Side-chain replacements in a minibinder against the TIR domain of human Toll-like receptor 7

Our target, the TIR domain of human Toll-like receptor 7, reads: CCYDAFIVYDTKDPAVTEWVLAELVAKLEDPREKHFNLCLEERDWLPGQPVLENLSQSIQLSKKTVFVMTDKYAKTENFKIAFYLSHQRLMDEKVDVIILIFLEKPFQKSKFLQLRKRLCGSSVLEWPTNPQAHPYFWQCLKNAL

Our starting binder, three helices in 68 residues, reads: GMSEEERESEEEMERLFDMLIEALAEHFKNPTRETFARADNLMLKLLAHSAGSSVPALLEAWRAAKNQ

The two are predicted to dock like this:
Amino acid sequence: CCYDAFIVYDTKDPAVTEWVLAELVAKLEDPREKHFNLCLEERDWLPGQPVLENLSQSIQLSKKTVFVMTDKYAKTENFKIAFYLSHQRLMDEKVDVIILIFLEKPFQKSKFLQLRKRLCGSSVLEWPTNPQAHPYFWQCLKNAL
Amino acid sequence: GMSEEERESEEEMERLFDMLIEALAEHFKNPTRETFARADNLMLKLLAHSAGSSVPALLEAWRAAKNQ
């Protein structure tokens, strides 16, 4: 695989995009620690290639696919297509290739997201509002990768 | 509050997810073309329902996007 993880997120939501770039990518690609090779739409997709082809390639070339979830994003076509393609890979490989990160507190307002948790099992993480819990969050995420 | 139409839509979503979870469990125990197709079809129905669309319309939209 060319990447350790493909990061799927709501690129139309500025708060989510800021969190992905300022927190997730900054932490996981920090060369002073064990770092990961990440695939991002805005950085790594080929201009002019169809969206579906870029999605399919990103999922296949990555060890894991990481979804950064909000209630709003769960209803979008981009999420549905990416999740469908990841689901097919999950069925083919029978290995937990999907990680969900929930940014919203409380994520329990959305029954769709609650049902998604049942599908993904132990590879479900929640971003804590308490900054003192952030180091534990990062350890859990790095262990799941 | 939630309208009756919204409640019925959420109940159908939950039903489809429950069926999908069961279909996935069956596929992992007995991986065949049929068990794969059943799980795949349920995933497509779930996604179409959440979009207010049908499976054929969803697939047609995705085929058009792939050709571009």
């Amino acid at each position: 695989c060319c990447y350790d993880a493909f990061i799927v997120y709501d690129t139309k939501d500025p708060a989510v995009t800021e969190w992905v770039l300022a927190e997730l990518v900054a932490k996981l690609e920090d060369p002073r620690e064990k770092h990961f090779n990440l695939c991002l739409e805005e950085r790594d997709w080929l201009p002019g290639q169809p969206v579906l082809e870029n999605l399919s390639q990103s999922i296949q070339l990555s060890k894991k696919t990481v979804f950064v979830m909000t209630d709003k994003y769960a209803k979008t076509e981009n999420f549905k297509i990416a999740f469908y393609l990841s689901h097919q890979r999950l069925m083919d490989e029978k290995v937990d290739v999907i990680i969900l990160i929930f940014l919203e507190k409380p994520f329990q307002k959305s029954k769709f997201l609650q049902l998604r948790k049942r599908l993904c099992g132990s590879s479900v993480l929640e971003w804590p509002t308490n900054p003192q819990a952030h180091p534990y969050f990062w350890q859990c995420l790095k262990n799941a990768l | 509050g939630m309208s009756e139409e919204e409640r019925e839509s959420e109940e159908e979503m939950e039903r489809l997810f429950d069926m999908l979870i069961e279909a996935l469990a069956e596929h992992f125990k007995n991986p065949t073309r049929e068990t794969f197709a059943r799980a795949d079809n349920l995933m497509l129905k779930l996604l179409a329902h959440s979009a207010g669309s049908s499976v054929p319309a969803l697939l047609e939209a995705w085929r058009a996007a792939k050709n571009q």

The site is mostly helical. The target offers I81, F83, Y84, H87 and M91 along one stretch, K94 in the loop beyond, and F112, L115, R118 and L119 along another. Binder helix 1 runs from target F112 toward M91, helix 2 lies across Y84, and helix 3 reaches I81 and L52. Nothing here is measured: every structure and every outcome comes from a prediction model. We compare each design with the best so far, which we call the baseline.

Design 1. We begin with two replacements in the binder, M13I and L44W. M13 rests against target F112, and L44 against target Y84. In the prediction, the pair appears to compromise binding, so we keep the starting design. The model cannot place this binder reliably. Tryptophan may be too bulky beside Y84, but we cannot separate its effect from that of M13I.

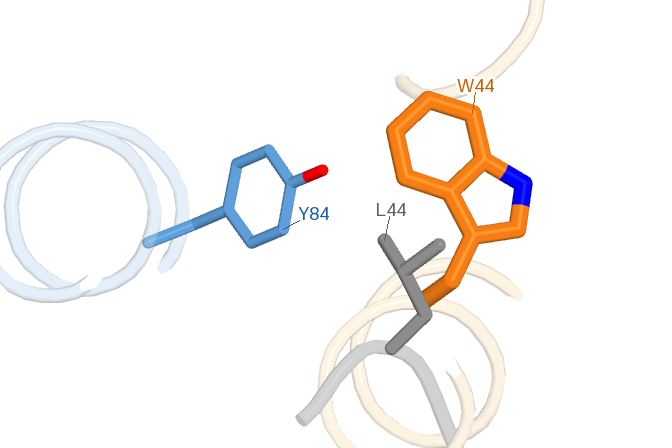
Binder L44W beside target Y84, with the old side chain in gray, the new one in orange and target residues in blue. Only one of the repeated predictions is pictured each time, with dashes for its possible hydrogen bonds; some don't hold up in repeat predictions, and the text doesn't count them.

Design 2. Next is P31D, in the loop after binder helix 1, where proline touches target K94. Relative to the baseline, this makes a poorer predicted binder, and we set it aside. No dependable binding arrangement emerges. An acid near a lysine sounds attractive, but the proline's rigidity may matter more to this turn.

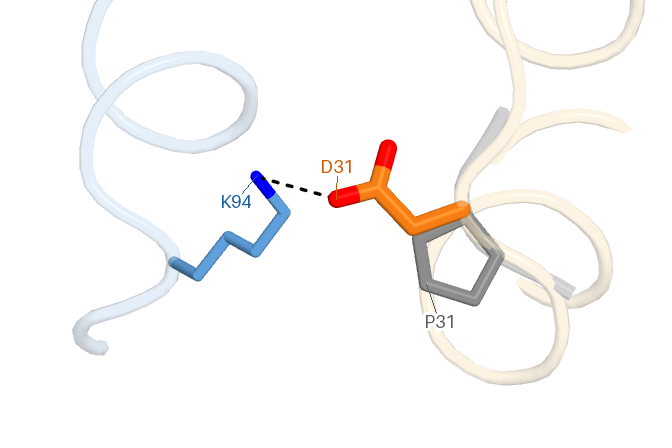
P31D near target K94, with the old binder laid onto the new pose.

Design 3. Now take D40A and K66L together. Binder D40 lies against target Y84 and hydrogen-bonds to it, while K66 touches target L52. When both enter the baseline, predicted binding is weakened, and the pair is dropped. The binder's placement is uncertain. Alanine cannot make the aspartate's hydrogen bond, which is a plausible cause, though this design isolates neither replacement.

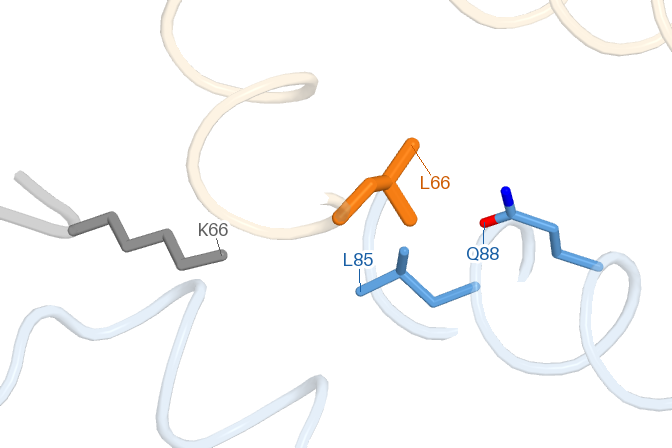
K66L with target L85 and Q88, the old binder laid onto the new pose.

Design 4. L20T changes a helix 1 leucine that has no consistent contact with the target. In this variant, computed recognition of the target is about equal to that of the baseline, which stays. Threonine finds no regular partner either, and although contacts shift elsewhere, the interface seems to ask little of this position.

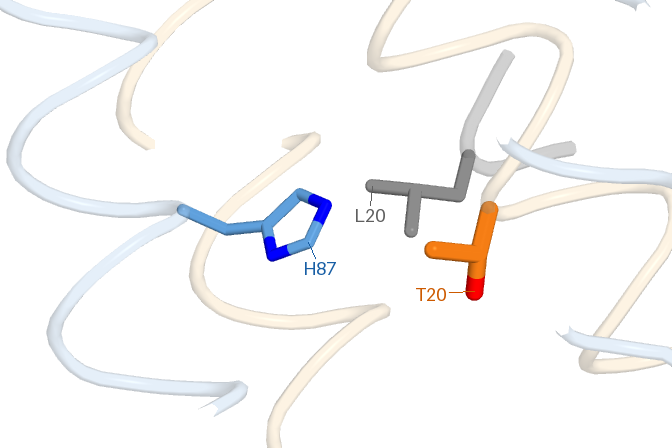
L20T shown with target H87.

Design 5. One residue along comes I21E, where the isoleucine leans on target R118. With glutamate introduced, predicted affinity rises sharply, and this becomes our baseline. E21 still lies against R118 and now forms a salt bridge with it too. The likely reason is that glutamate keeps some packing along the arginine while also answering its positive charge.

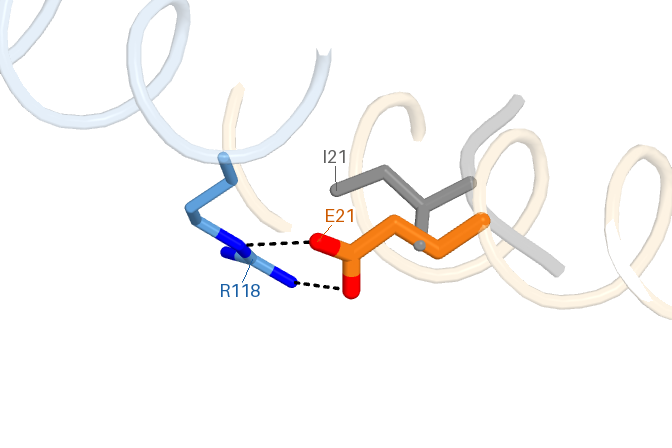
I21E beside target R118.

Design 6. Here are two aromatic replacements, F36Y and W62F. Binder F36 touches target Q88 and M91; W62 sits against target K80, I81 and Y84 and hydrogen-bonds to E77. According to the model, the pair appears to be neutral, so we keep neither. Y36 retains only M91, and F62 preserves the packing without the hydrogen bond. Aromatic packing may be the main job at both positions.

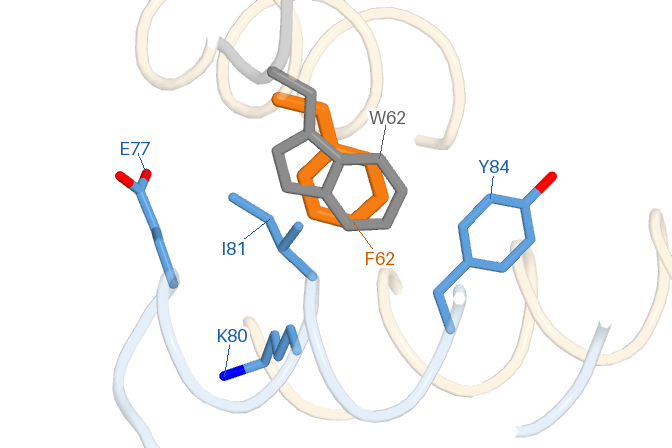
W62F among target E77, K80, I81 and Y84.

Design 7. We return to helix 2 with D40M. In the current baseline, the aspartate rests on target Y84 and hydrogen-bonds to both Y84 and Q88. The replacement makes a far poorer predicted binder, and D40 stays. The model settles on no trustworthy complex. Methionine, like alanine earlier, lacks the carboxylate, which suggests that those polar contacts matter.

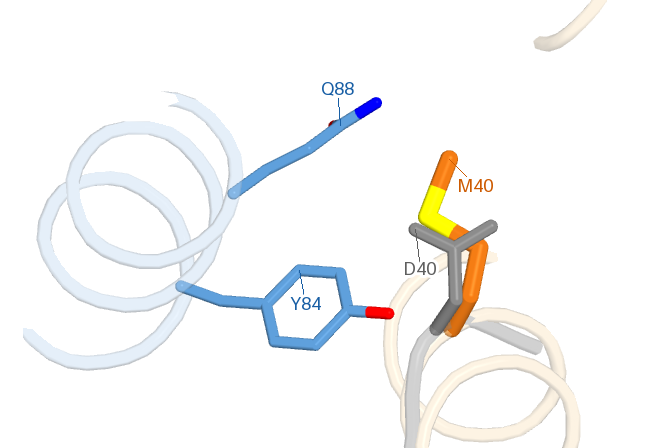
D40M with target Y84 and Q88, the old binder laid onto the new pose.

Design 8. L47F enlarges a helix 2 residue that contacts target K80 and Y84. When it enters the baseline, modelled binding is greatly weakened, so we keep leucine. Notice that phenylalanine holds both partners and adds target F83 and F112. Meanwhile, binder M13, E14 and F17 lose their respective contacts with target F112, L115 and R116. The ring may be wedging helix 1 out of its preferred position.

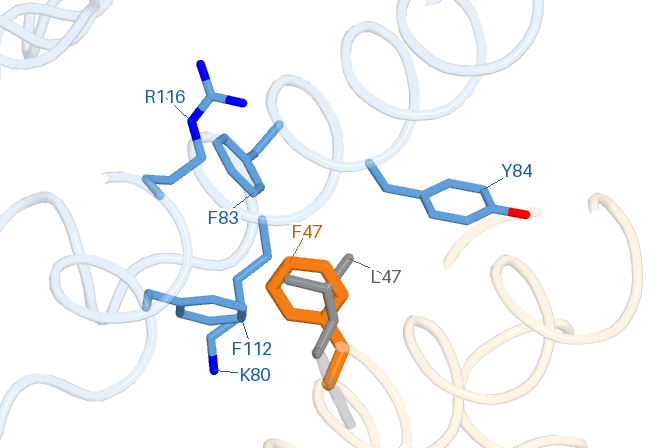
L47F among target K80, F83, Y84, F112 and R116.

Design 9. A turn away we have M43I, where methionine lies against target F83 and H87. In this variant, predicted recognition is far poorer than in the baseline, and we discard it. Isoleucine keeps H87 but trades F83 for Y84, and helix 1 loses the same contacts as with L47F. A shorter side chain that branches near the backbone probably fits this space badly.

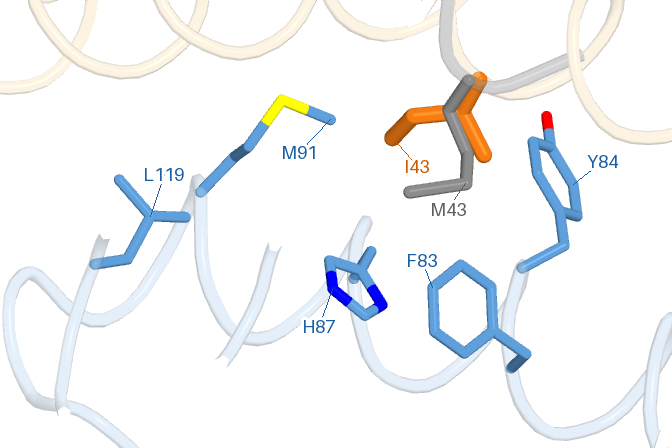
M43I among target F83, Y84, H87, M91 and L119.

Design 10. M43Q replaces that same methionine against target F83 and H87. With glutamine introduced, computed affinity holds steady, and the baseline stands. Q43 keeps both contacts and hydrogen-bonds to target R116. Elsewhere, target R118 swaps its salt bridge with binder E21 for one with E14. Set beside isoleucine, this suggests that reach and shape count for more at position 43 than hydrophobicity.

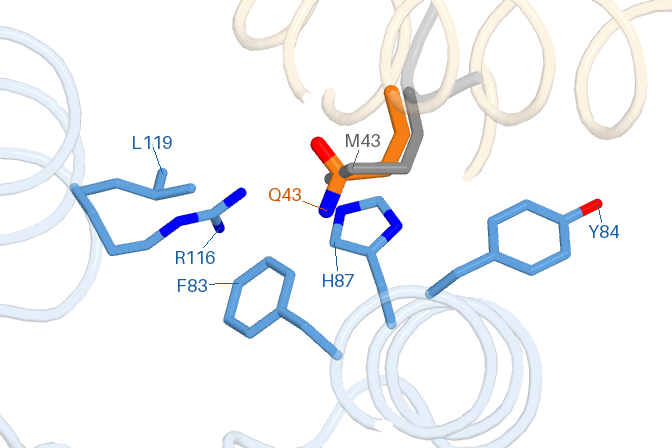
M43Q among target F83, Y84, H87, R116 and L119.

Design 11. H27Y sits late in helix 1, where histidine touches target M91 and hydrogen-bonds to its backbone. In the prediction, the replacement appears to be neutral, and it is not carried forward. Tyrosine reproduces both interactions and also reaches target K94, so either polar ring seems able to serve.

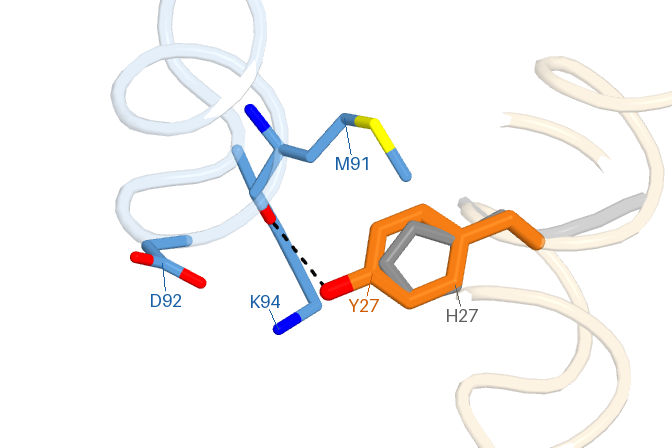
H27Y near target M91, D92 and K94.

Design 12. L20H revisits a leucine that now touches target L119. Relative to the baseline, it makes an equivalent predicted binder, and leucine stays. Histidine lies against target H87 and hydrogen-bonds to it, but losses elsewhere include the salt bridge from binder E21 to target R118. Gains and losses may cancel at what again looks like a tolerant position.

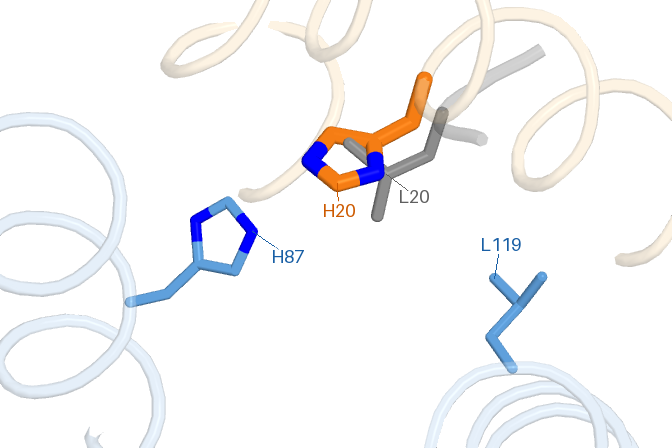
L20H with target H87 and L119.

Design 13. Now consider F17L with L24R, both in helix 1. F17 contacts target L115, R116 and L119, and L24 contacts target H87 and M91. When the two are introduced, predicted binding is improved, and both join the baseline. L17 keeps L115 and L119. R24 lies along H87 and hydrogen-bonds to it and to the backbone of L119. Those bonds may help, or the smaller leucine may fit better; we cannot divide the credit.

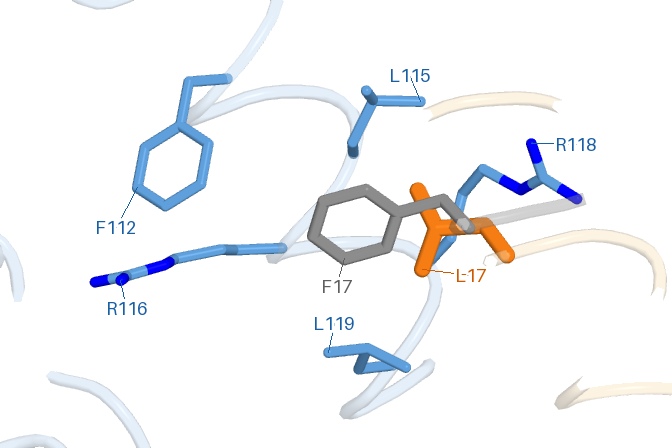
F17L among target F112, L115, R116, R118 and L119.

Design 14. M13N puts a small polar residue where methionine meets target F112 and L115. In this variant, modelled recognition matches the baseline, so M13 remains. Asparagine instead touches target K111 and hydrogen-bonds to Q114, while neighboring contacts rearrange. This end of the interface seems able to exchange hydrophobic contacts for polar ones.

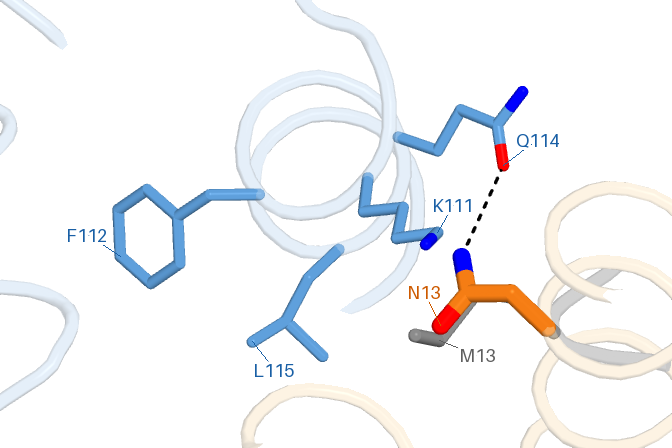
M13N near target K111, F112, Q114 and L115.

Design 15. E21D shortens the binder acid that forms a salt bridge with target R118. With aspartate introduced, expected affinity holds steady, and we stay with glutamate. The salt bridge survives, suggesting that charge matters more here than length.

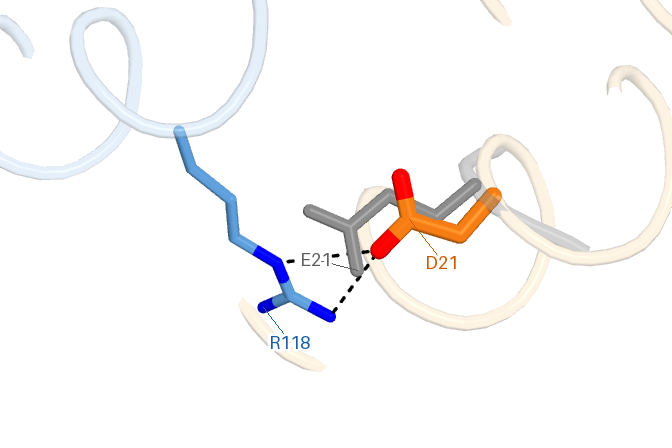
E21D beside target R118.

Design 16. K66L now appears alone. In this baseline, the helix 3 lysine touches target V51 and I81 and hydrogen-bonds to N78. According to the model, the replacement appears to boost binding, and we carry it forward. Leucine settles against target L52 and I81, a hydrophobic patch that probably suits it better than a charged residue. That points toward D40A as the trouble in design 3, although the baseline has changed since then.

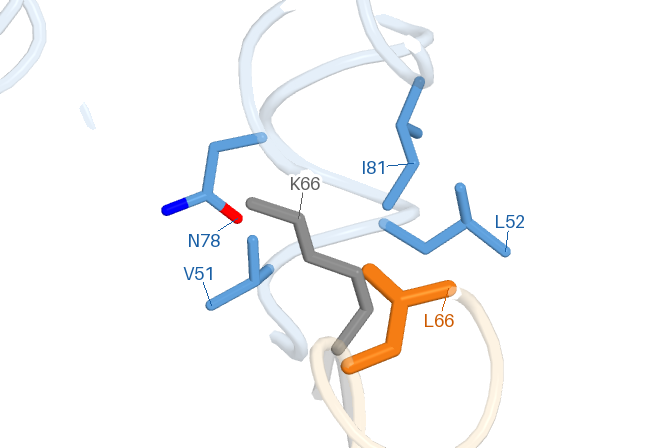
K66L among target V51, L52, N78 and I81.

Design 17. We pair R24F with L47V. Binder R24 rests on target H87 and hydrogen-bonds to it, and L47 touches target Y84. Relative to the baseline, the pair makes an equivalent predicted binder, and neither is kept. F24 spreads over target H87, L90, M91 and L119, while V47 contacts K80. Broader packing may stand in for the arginine's hydrogen bonding, or the two replacements may offset each other.

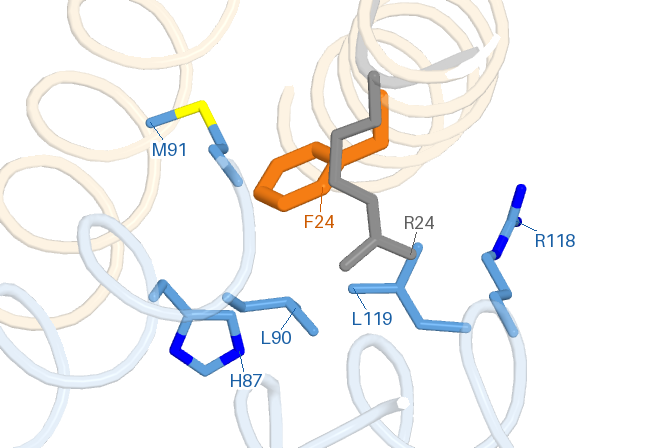
R24F among target H87, L90, M91, R118 and L119.

The best of the series is design 16, which carries F17L, I21E, L24R and K66L. Its interface is modelled with confidence, and it is predicted to bind far better than the start.

Its sequence is: GMSEEERESEEEMERLLDMLEEARAEHFKNPTRETFARADNLMLKLLAHSAGSSVPALLEAWRAALNQ

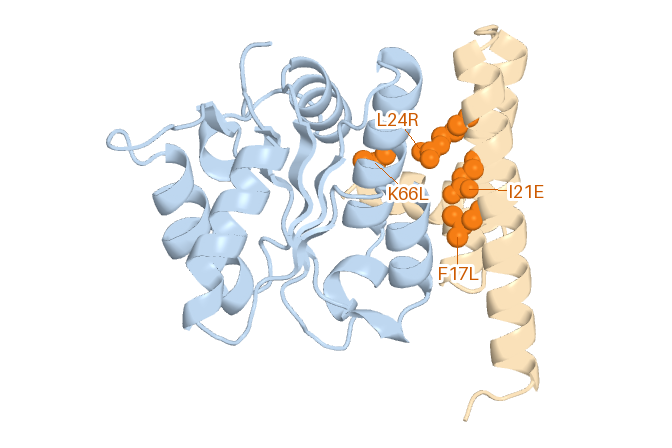
The whole final complex, with the target in pale blue, the binder in pale orange and the side chains that differ from the start as orange spheres.

So what does this target want? The predictions favor an acid, glutamate or aspartate, at binder position 21 facing target R118, and leucine at 66 against target L52 and I81. On helix 2 they favor aspartate at 40 for hydrogen bonds to target Y84 and Q88, a long, flexible methionine or glutamine at 43 to reach target F83 and H87, and a modest aliphatic residue at 47. They also favor leucine at 17 with arginine at 24, tested only as a pair, against target L115, L119 and H87.

Binder positions 13, 20 and 27 allow some latitude, and 36 and 62 jointly accept other aromatic rings. The predictions argue against removing the carboxylate at 40, putting isoleucine at 43 or phenylalanine at 47, exchanging the loop proline at 31 for aspartate, and combining M13I with L44W. At the center of this site, they reward a side chain that fits over one that simply touches more of the target.